The target is the preprotein translocase subunit SecB from Streptococcus, and the starting design is a 94-residue minibinder.

Target sequence: MDKPVISLEKYEVDKINFSRTLTNEDKENGEAFDVSFSGGLTEDEKNGKVTISVTCIDKETFRKATVTVSGYFLINDTENIKEFLIVNGSAIIFPYVRSILSMVTSFDSETALLIPTVNILDIMKDKSEPK

Starting design: EEYIIKFRFHAIEGLIIFIPFARRILNRYAKESEKVSLETLEALLAFLKELLAIVKAKAKEEGEDDEEYKELIEQLEEMIKEIRKLIEEKRRRQ

Backbone model:
């Protein structure tokens, strides 16, 4: 196989924030889970960047956590590069965000905060197919 | 080095933009399957499943009768099925 369209050169953890204090806005209007994506290209389009930020709010334990990670990519093919960067780049970075969020929210005796996942039975069924 | 912003969005609003991009990439992979690795397809599948879980969780939080959430879920489920077909086809060729 030729070189991939993008390849991950490095990633950086931009922000880890954990608090057991919720604002009134968080209590009334805060979403349990919010994800934001951003990304850009250098002017010569040889390098790309994808940043993913996740914020989770657990109103029952009054916990709020934010994790932000940036991935830096070498670009080997510029055809549809914006689409490749946002789609494949995000797919590459997202597991780091999930892992860090789980870790940061597991230090105390509360249940860790996890990014929602698909039904585990569907995943197990997929792995057993084709039988 | 300076990075010029090309996209910025939150999960729900961004999916309106993300879905056409993902479909374009999937169409290219379907036509040129030798240009994509099995590992890349599996990473994309896992990511779309996570996006689907996020949308479903938000739909429950804001009320499940929102037509916008219904449309996003249907589009993600369709793309997940398509990627599974591509993965199966690539495994058969190996």
């Amino acid at each position: 196989m030729d070189k991939p369209v993008i390849s991950l050169e490095k990633y950086e953890v931009d922000k880890i924030n954990f608090s057991r204090t919720l604002t009134n806005e968080d209590k009334e209007n805060g979403e349990a889970f919010d994800v934001s994506f951003s990304g850009g290209l250098t002017e010569d389009e040889k390098n790309g960047k994808v940043t993913i930020s996740v914020t989770c709010i657990d109103k029952e334990t009054f916990r709020k956590a934010t994790v932000t990670v940036s991935g830096y990519f070498l670009i080997n093919d510029t055809e549809n590069i914006k689409e490749f960067l946002i789609v494949n780049g995000s797919a590459i970075i997202f597991p780091y965000v999930r892992s860090i969020l789980s870790m940061v929210t597991s230090f105390d005796s509360e249940t860790a905060l996890l990014i929602p996942t698909v039904n585990i039975l569907d995943i197990m069924k997929d792995k057993s197919e084709p039988k | 080095e300076e990075y010029i912003i090309k996209f910025r969005f939150h999960a729900i609003e961004g999916l309106i933009i993300f879905i056409p991009f993902a479909r374009r990439i999937l169409n290219r992979y379907a036509k040129e399957s030798e240009k994509v690795s099995l590992e890349t397809l599996e990473a994309l599948l896992a990511f779309l499943k996570e996006l689907l879980a996020i949308v479903k969780a938000k739909a429950k939080e804001e009320g499940e009768d929102d037509e916008e959430y219904k449309e996003l879920i249907e589009q993600l489920e369709e793309m997940i099925k398509e990627i599974r077909k591509l993965i199966e086809e690539k495994r058969r060729r190996q």

All structures and binding outcomes here are computed; none is measured.

The binder's strand pairs with a target strand through backbone hydrogen bonds to Val35, Phe37, Gly39 and Leu41. Its first helix lies against the target's Glu83, Phe84, Ile86 and Val87. Its second helix passes over the target's Ser90, Ala91, Phe94 and Arg98 and reaches Glu31 and Phe33. Every swap is made in the binder, and each design is compared with its parent, the best design so far.

## Design 1: K49E

Lys49, in the binder's second helix, rests against the target's Val118. It would seem from the prediction that K49E leaves affinity where it was. Glu49 only grazes Val118, so neither that contact nor the sign of the charge appears to matter much. The parent stays.

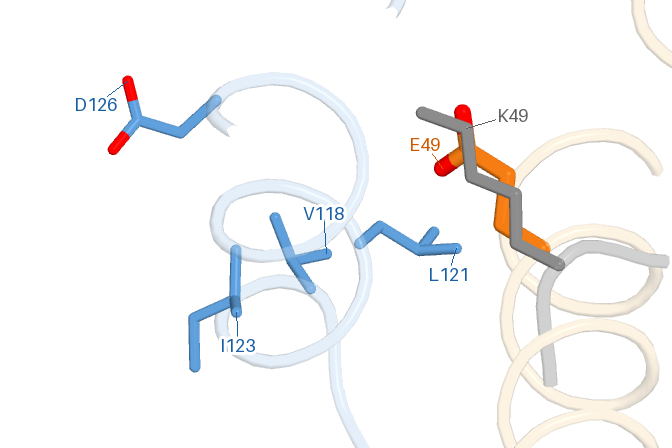
K49E near the target's Val118, Leu121, Ile123 and Asp126, with the old side chain gray, the new one orange and target residues blue. Dashes in these pictures mark polar contacts in a single prediction; a bond that most other predictions lack is treated as absent in the text.

## Design 2: F47Y

Phe47, in the second helix, sits among the target's Phe37, Ser90, Ala91 and Phe94. With F47Y, the binder is expected to bind far less tightly, and the swap is dropped. No reliable bound arrangement emerges, so the new contacts are unknown. Tyrosine adds only a hydroxyl, which this largely nonpolar site may lack the room or the hydrogen-bond partner to accept.

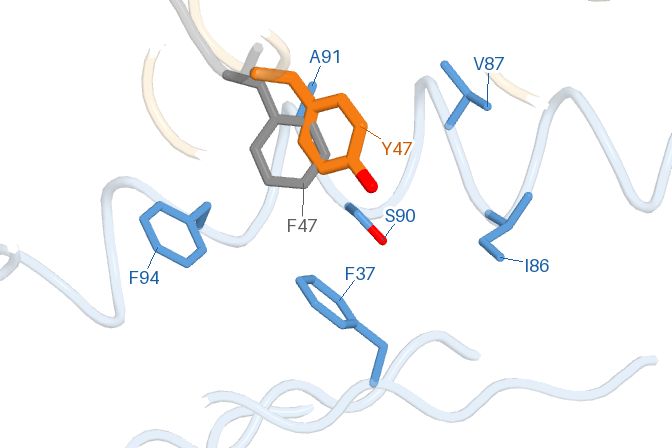
F47Y laid onto the parent's pose, among the target's Phe37, Ser90, Ala91 and Phe94.

## Design 3: K6S and K58Y

The binder's Lys6 pairs its backbone with the target's Gly39 and touches Gly40, Leu41 and Lys82, while Lys58, in the second helix, forms a salt bridge with the target's Glu31. The double mutant is predicted to preserve binding. Ser6 keeps the backbone bond and the Lys82 contact, and Tyr58 trades the salt bridge for a hydrogen bond to the backbone of Phe33. Losses and gains may cancel. Neither swap is kept.

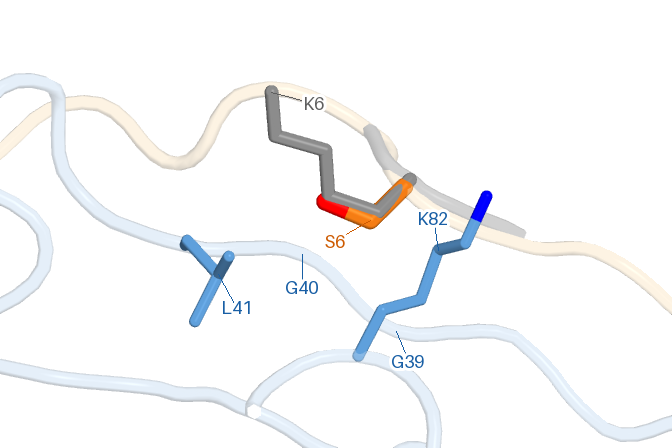
K6S beside the target's Gly39, Gly40, Leu41 and Lys82.

## Design 4: I25V and R84K

Ile25, in the first helix, lies against the target's Glu83 and Phe84. The binder's Arg84, in its third helix, has no lasting target contact. This variant of the parent is predicted to be a stronger binder, and both swaps carry forward.

Val25 keeps the old contacts and adds the target's Val87, while Lys84 still makes no lasting contact. The shorter side chain may let the helices settle together, though Ile25 also reaches Val87 in design 1 without benefit. Neither swap is tested alone, so the credit belongs to the pair.

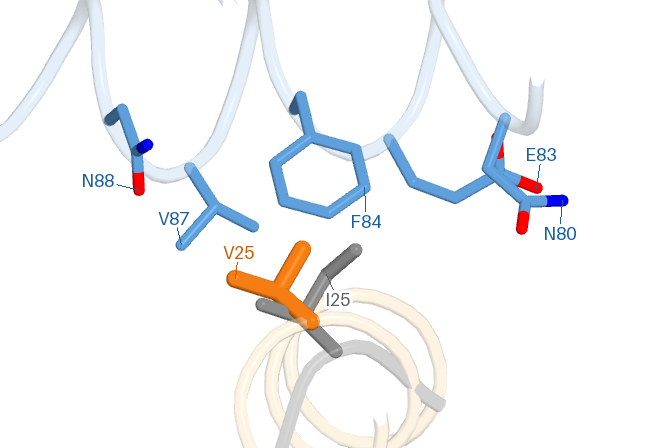
I25V against the target's Glu83, Phe84 and Val87.

## Design 5: H10R

His10, on the binder's strand, touches the target's Ser36. For H10R, the computed binding call is unchanged from the parent. Arg10 forms a salt bridge with the target's Asp34 instead. Ion pairs at a protein surface compete with water and often add little, which may be the case here. His10 stays.

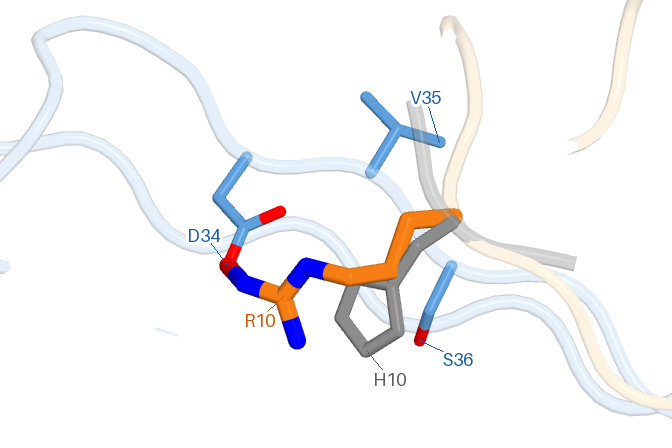
H10R beside the target's Asp34, Val35 and Ser36.

## Design 6: K35R

Lys35, in a binder loop, forms a salt bridge with the target's Asp77 in the parent. K35R seems to leave predicted affinity about the same. Arg35 keeps the bridge, touches the target's Asp2 and hydrogen-bonds to the backbone of Lys3. Chain ends are often mobile, so these added contacts may be worth little. The swap is not kept.

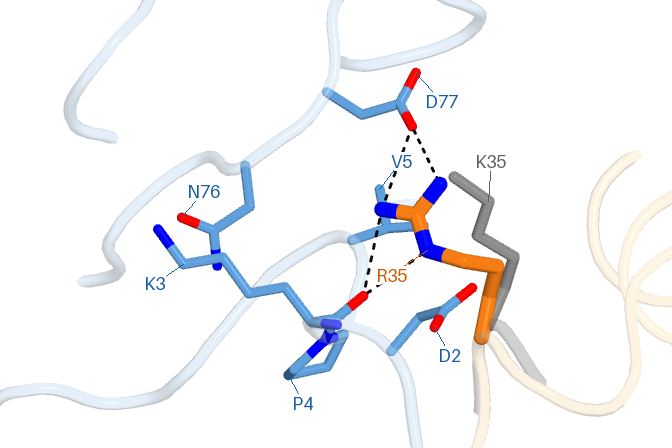
K35R near the target's Asp2, Lys3 and Asp77.

## Design 7: E34L

Glu34, in the same loop, touches the target's Asp2, bringing negative charges together. With E34L, the binder is expected to bind about as tightly. Leu34 makes no persistent contact with the target. Removing the like-charge pair brings no evident gain, suggesting that the repulsion is mild. The parent stays.

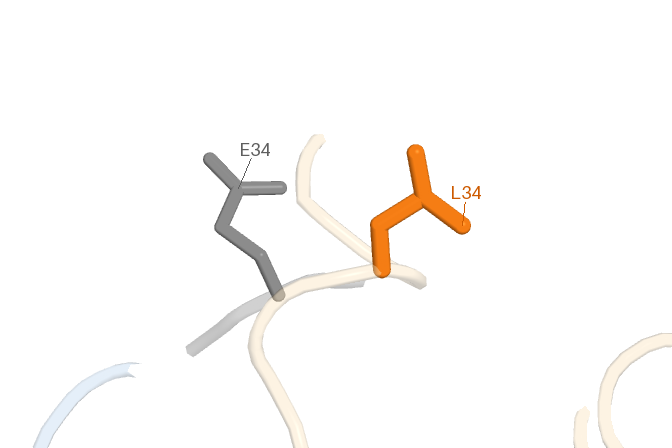
E34L with the parent laid onto the new pose, where no target residue is close enough to be drawn.

## Design 8: K58N

The binder's Lys58 holds its salt bridge with the target's Glu31. Mutant K58N shows enhanced binding in the prediction and becomes the parent.

Asn58 hydrogen-bonds to Glu31 and to the backbone of Ala32 and Phe33. Nearby, the binder's Ile54 gains contact with the target's Val35, and Ala57 with Phe33. A short amide that both donates and accepts hydrogen bonds plausibly draws this loop of the target closer. Tyr58 in design 3, alongside K6S, also reaches the Phe33 backbone but forms no such network.

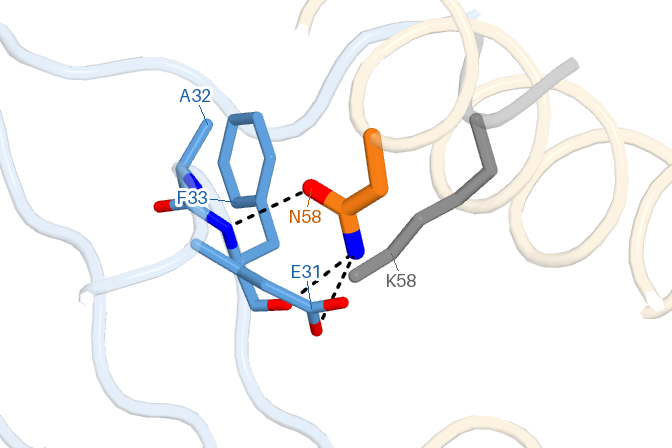
K58N beside the target's Glu31, Ala32 and Phe33.

## Design 9: R28H

Arg28, in the first helix, hydrogen-bonds to the target's Asn80 and leans on Phe84. As a variant of the parent, R28H is modelled as an equally effective binder. His28 keeps the Phe84 contact and loses the hydrogen bond, which therefore looks dispensable. Arg28 stays.

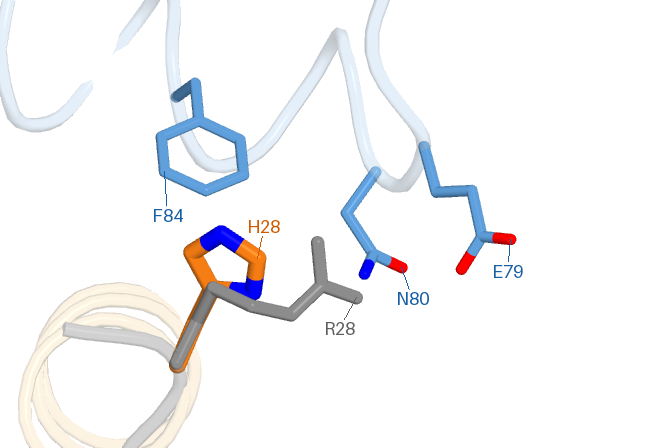
R28H near the target's Glu79, Asn80 and Phe84.

## Design 10: F9Y

Phe9, on the binder's strand, pairs its backbone with the target's Phe37 and sets its ring against Phe37 and Ile86. The predicted call for F9Y is weakened binding, and the swap is dropped. Tyr9 makes the same contacts, so they do not explain the loss. One possibility is the cost of taking a hydroxyl out of water and into hydrophobic surroundings.

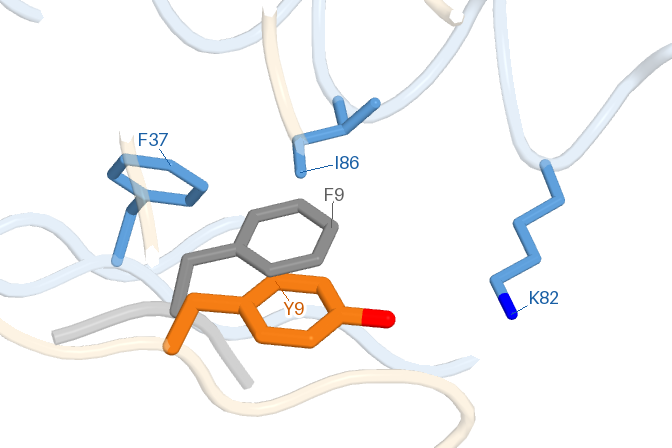
F9Y among the target's Phe37, Lys82 and Ile86.

## Design 11: E50K

Glu50, in the second helix, lies against the target's Phe94 and forms a salt bridge with Arg98. It would seem that E50K leaves predicted affinity far lower. The complex cannot be modelled with confidence. The likely cause is that the swap removes an ion pair and puts a positive charge beside Arg98. Glu50 stays.

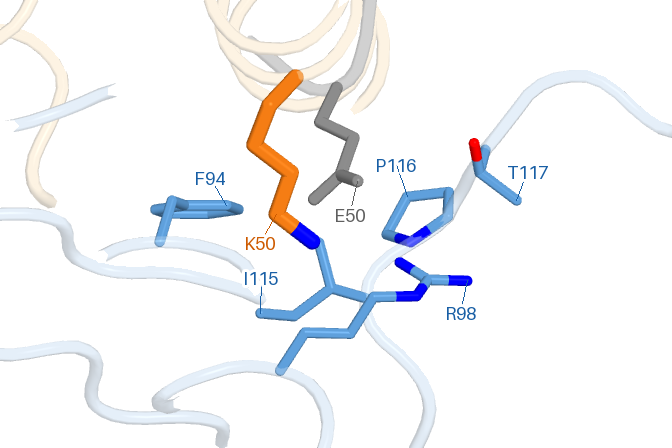
E50K laid onto the parent's pose, near the target's Phe94, Arg98 and Pro116.

## Design 12: F47Y and N58I

The binder's Phe47 contacts the target's Phe37, Ser90, Ala91 and Phe94, and Asn58 hydrogen-bonds to Glu31, Ala32 and Phe33. With both swaps, the binder is expected to bind much less tightly, and neither is kept.

Tyr47 loses Phe37. Ile58, whose side chain cannot hydrogen-bond, only brushes Phe33, and the binder's Ile54, Ala57 and Glu61 lose contacts in the same region. F47Y alone brings a large predicted loss in design 2, so the share due to N58I is unknown.

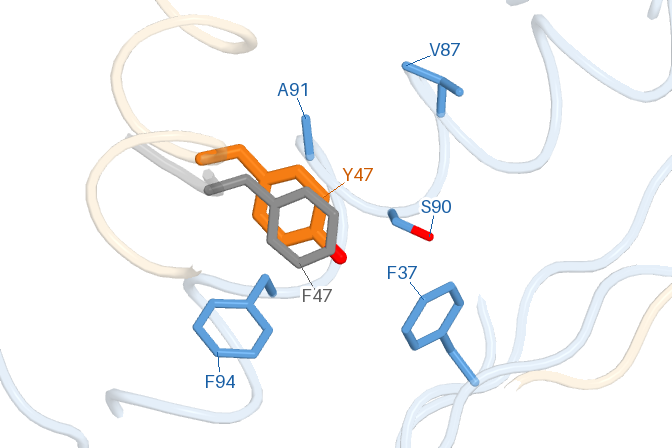
F47Y among the target's Phe37, Ser90, Ala91 and Phe94.

## Design 13: F7W and R8K

On the binder's strand, Phe7 pairs its backbone with the target's Gly39 and touches Lys82 and Ile86, while Arg8 touches Ser38. In this double mutant, computed binding is preserved. Trp7 keeps the old contacts and spreads over the target's Ser38, Gly39, Gly40 and Leu85, and Lys8 still meets Ser38. There appears to be room for a larger ring but no clear reward for it. The parent stays.

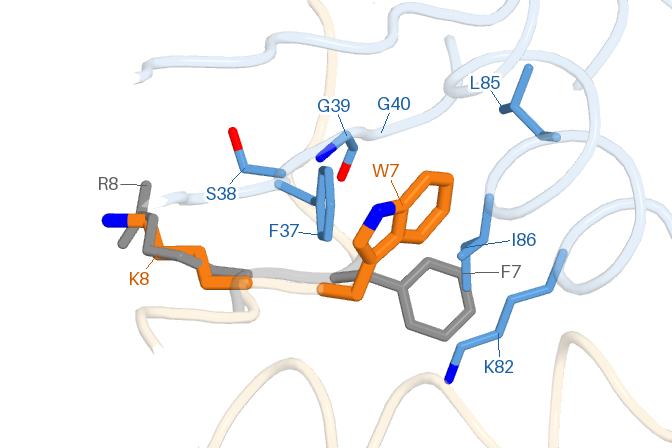
F7W and R8K beside the target's Ser38, Gly39, Lys82, Leu85 and Ile86.

## Design 14: R8V and E50R

The binder's Arg8 touches the target's Ser38, and Glu50 contacts Phe94 and pairs with Arg98. This variant is predicted to be a far weaker binder than the parent, and it is dropped. It has no dependable pose to inspect. As with E50K, a positive charge facing Arg98 could account for the result, leaving the effect of R8V unresolved.

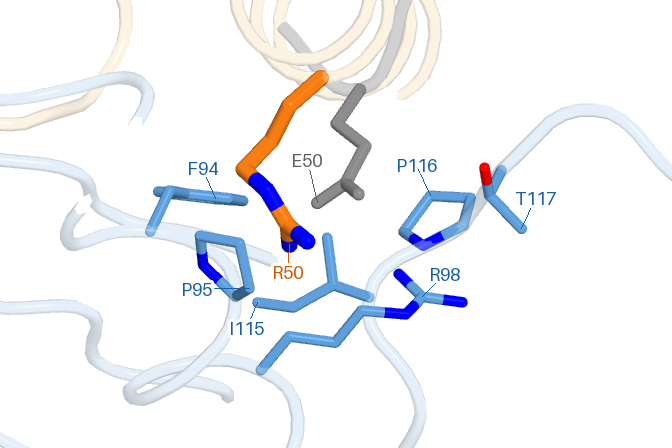
E50R laid onto the parent's pose, near the target's Phe94, Arg98 and Pro116.

## Design 15: A11L

Ala11, just past the binder's strand, makes a backbone hydrogen bond with the target's Val35. For A11L, the modelled call is weaker binding than the parent's. Leu11 keeps the bond and adds a side-chain contact with Val35, so the contacts offer no explanation. The extra bulk may strain the loop where the strand pairing ends. Ala11 stays.

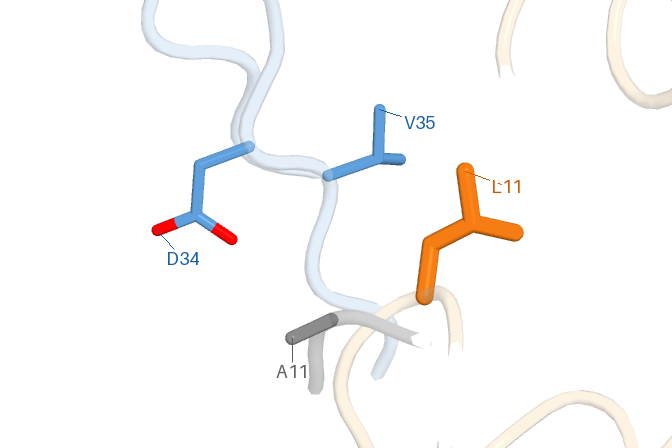
A11L beside the target's Asp34 and Val35.

## Design 16: A53V

Ala53, in the second helix, touches the target's Pro116. A53V appears to raise predicted affinity, and this design becomes the parent.

Val53 itself has no steady target contact. Elsewhere, the binder's Ile54 gains the target's Phe94, and Phe7 gains Ser38 and Leu85. The effect may be indirect, through a small shift in how the binder sits, but the contacts do not settle it.

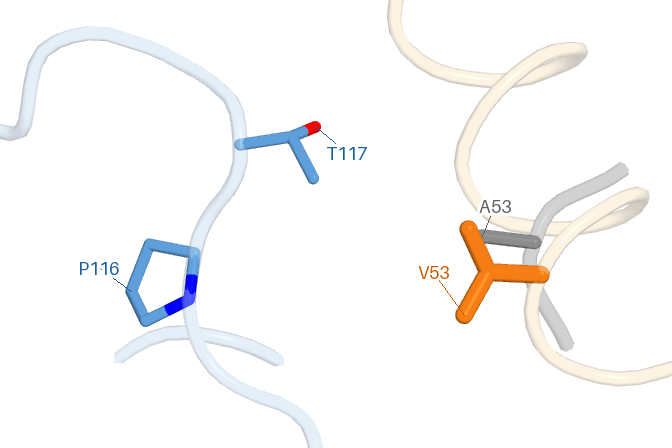
A53V near the target's Pro116 and Thr117.

## Design 17: F18Y and F21K

In the first helix, Phe18 contacts the target's Phe37, Ile86 and Val87, and Phe21 contacts Glu83 and Ile86. With F18Y and F21K, binding is expected to be far weaker, and both are dropped.

Tyr18 touches Val87 and hydrogen-bonds to its backbone but loses Phe37 and Ile86. Lys21 keeps only Glu83. The new hydrogen bond probably cannot repay the lost hydrophobic cover over Ile86, though the two swaps cannot be judged separately.

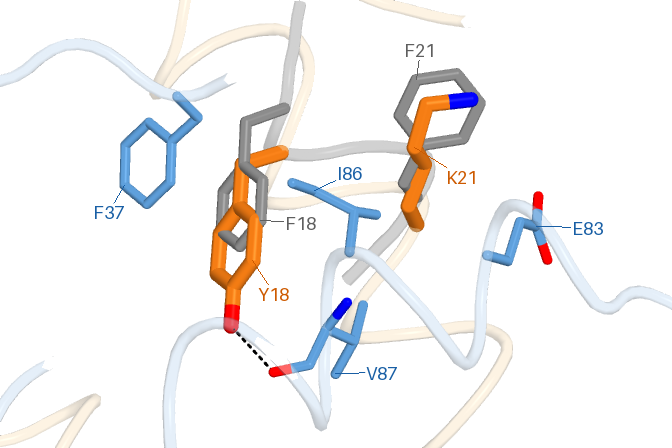
F18Y and F21K near the target's Phe37, Glu83, Ile86 and Val87.

## Design 18: F7V and R24E

The binder's Phe7 pairs its backbone with the target's Gly39 and now touches Phe37, Ser38, Gly39, Leu85 and Ile86. Arg24, in the first helix, forms a salt bridge with the target's Glu83. The double mutant has enhanced predicted binding, and both swaps are kept.

Val7 retains the backbone bond and touches Gly39, Lys82 and Ile86. Glu24 rests against Glu83 with the salt bridge gone. Less contact and a lost ion pair do not explain a gain. Valine's preference for strands might help, but neither swap is isolated.

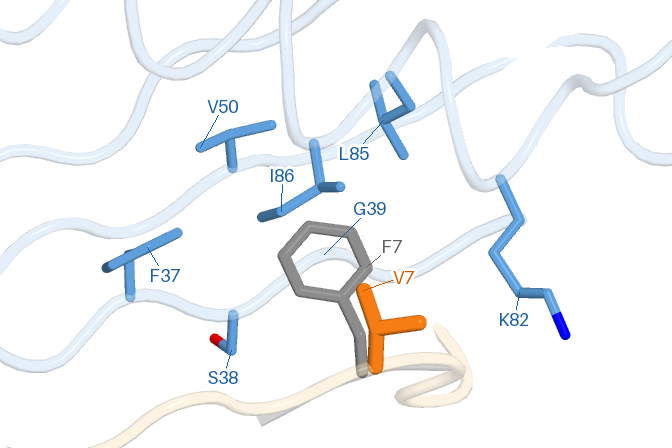
F7V beside the target's Phe37, Gly39, Lys82, Leu85 and Ile86.

## The final design

Design 18 is the best overall, carrying F7V, R24E, I25V, A53V, K58N and R84K. It is predicted to bind far better than the start, with a confidently modelled interface.

Final sequence: EEYIIKVRFHAIEGLIIFIPFAREVLNRYAKESEKVSLETLEALLAFLKELLVIVKANAKEEGEDDEEYKELIEQLEEMIKEIKKLIEEKRRRQ

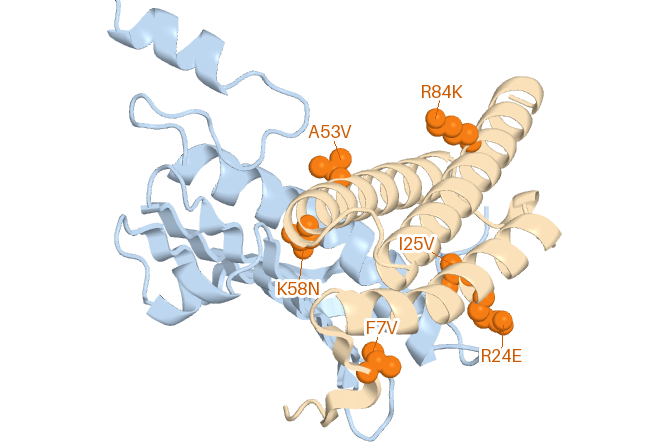
The whole final complex, with the target pale blue, the binder pale orange and the side chains that differ from the start as orange spheres.

## What the target wants

The predictions favor a binder that pairs a strand with the target's Val35 to Leu41 and covers the neighboring hydrophobic surface. Binder positions 9 and 47 prefer phenylalanine to tyrosine, facing the target's Phe37 and Ile86 in one case and Ala91 and Phe94 in the other. Phe18 and Phe21 are best retained, on the evidence of their joint replacement.

Among polar contacts, the predictions favor glutamate at binder position 50, opposite the target's Arg98, and asparagine at 58, where it can reach Glu31 and the backbone beside it. Alanine is preferred to leucine at 11, and valine to alanine at 53. Valines at 7 and 25 fit well, although each arrives with a second swap.

The changes to avoid are hydroxyls on the rings at 9 and 47, a positive charge at 50 and leucine's bulk at 11. The swaps tried at binder positions 10, 28, 34, 35 and 49 barely move predicted binding, so an added salt bridge or a larger contact area is not enough by itself.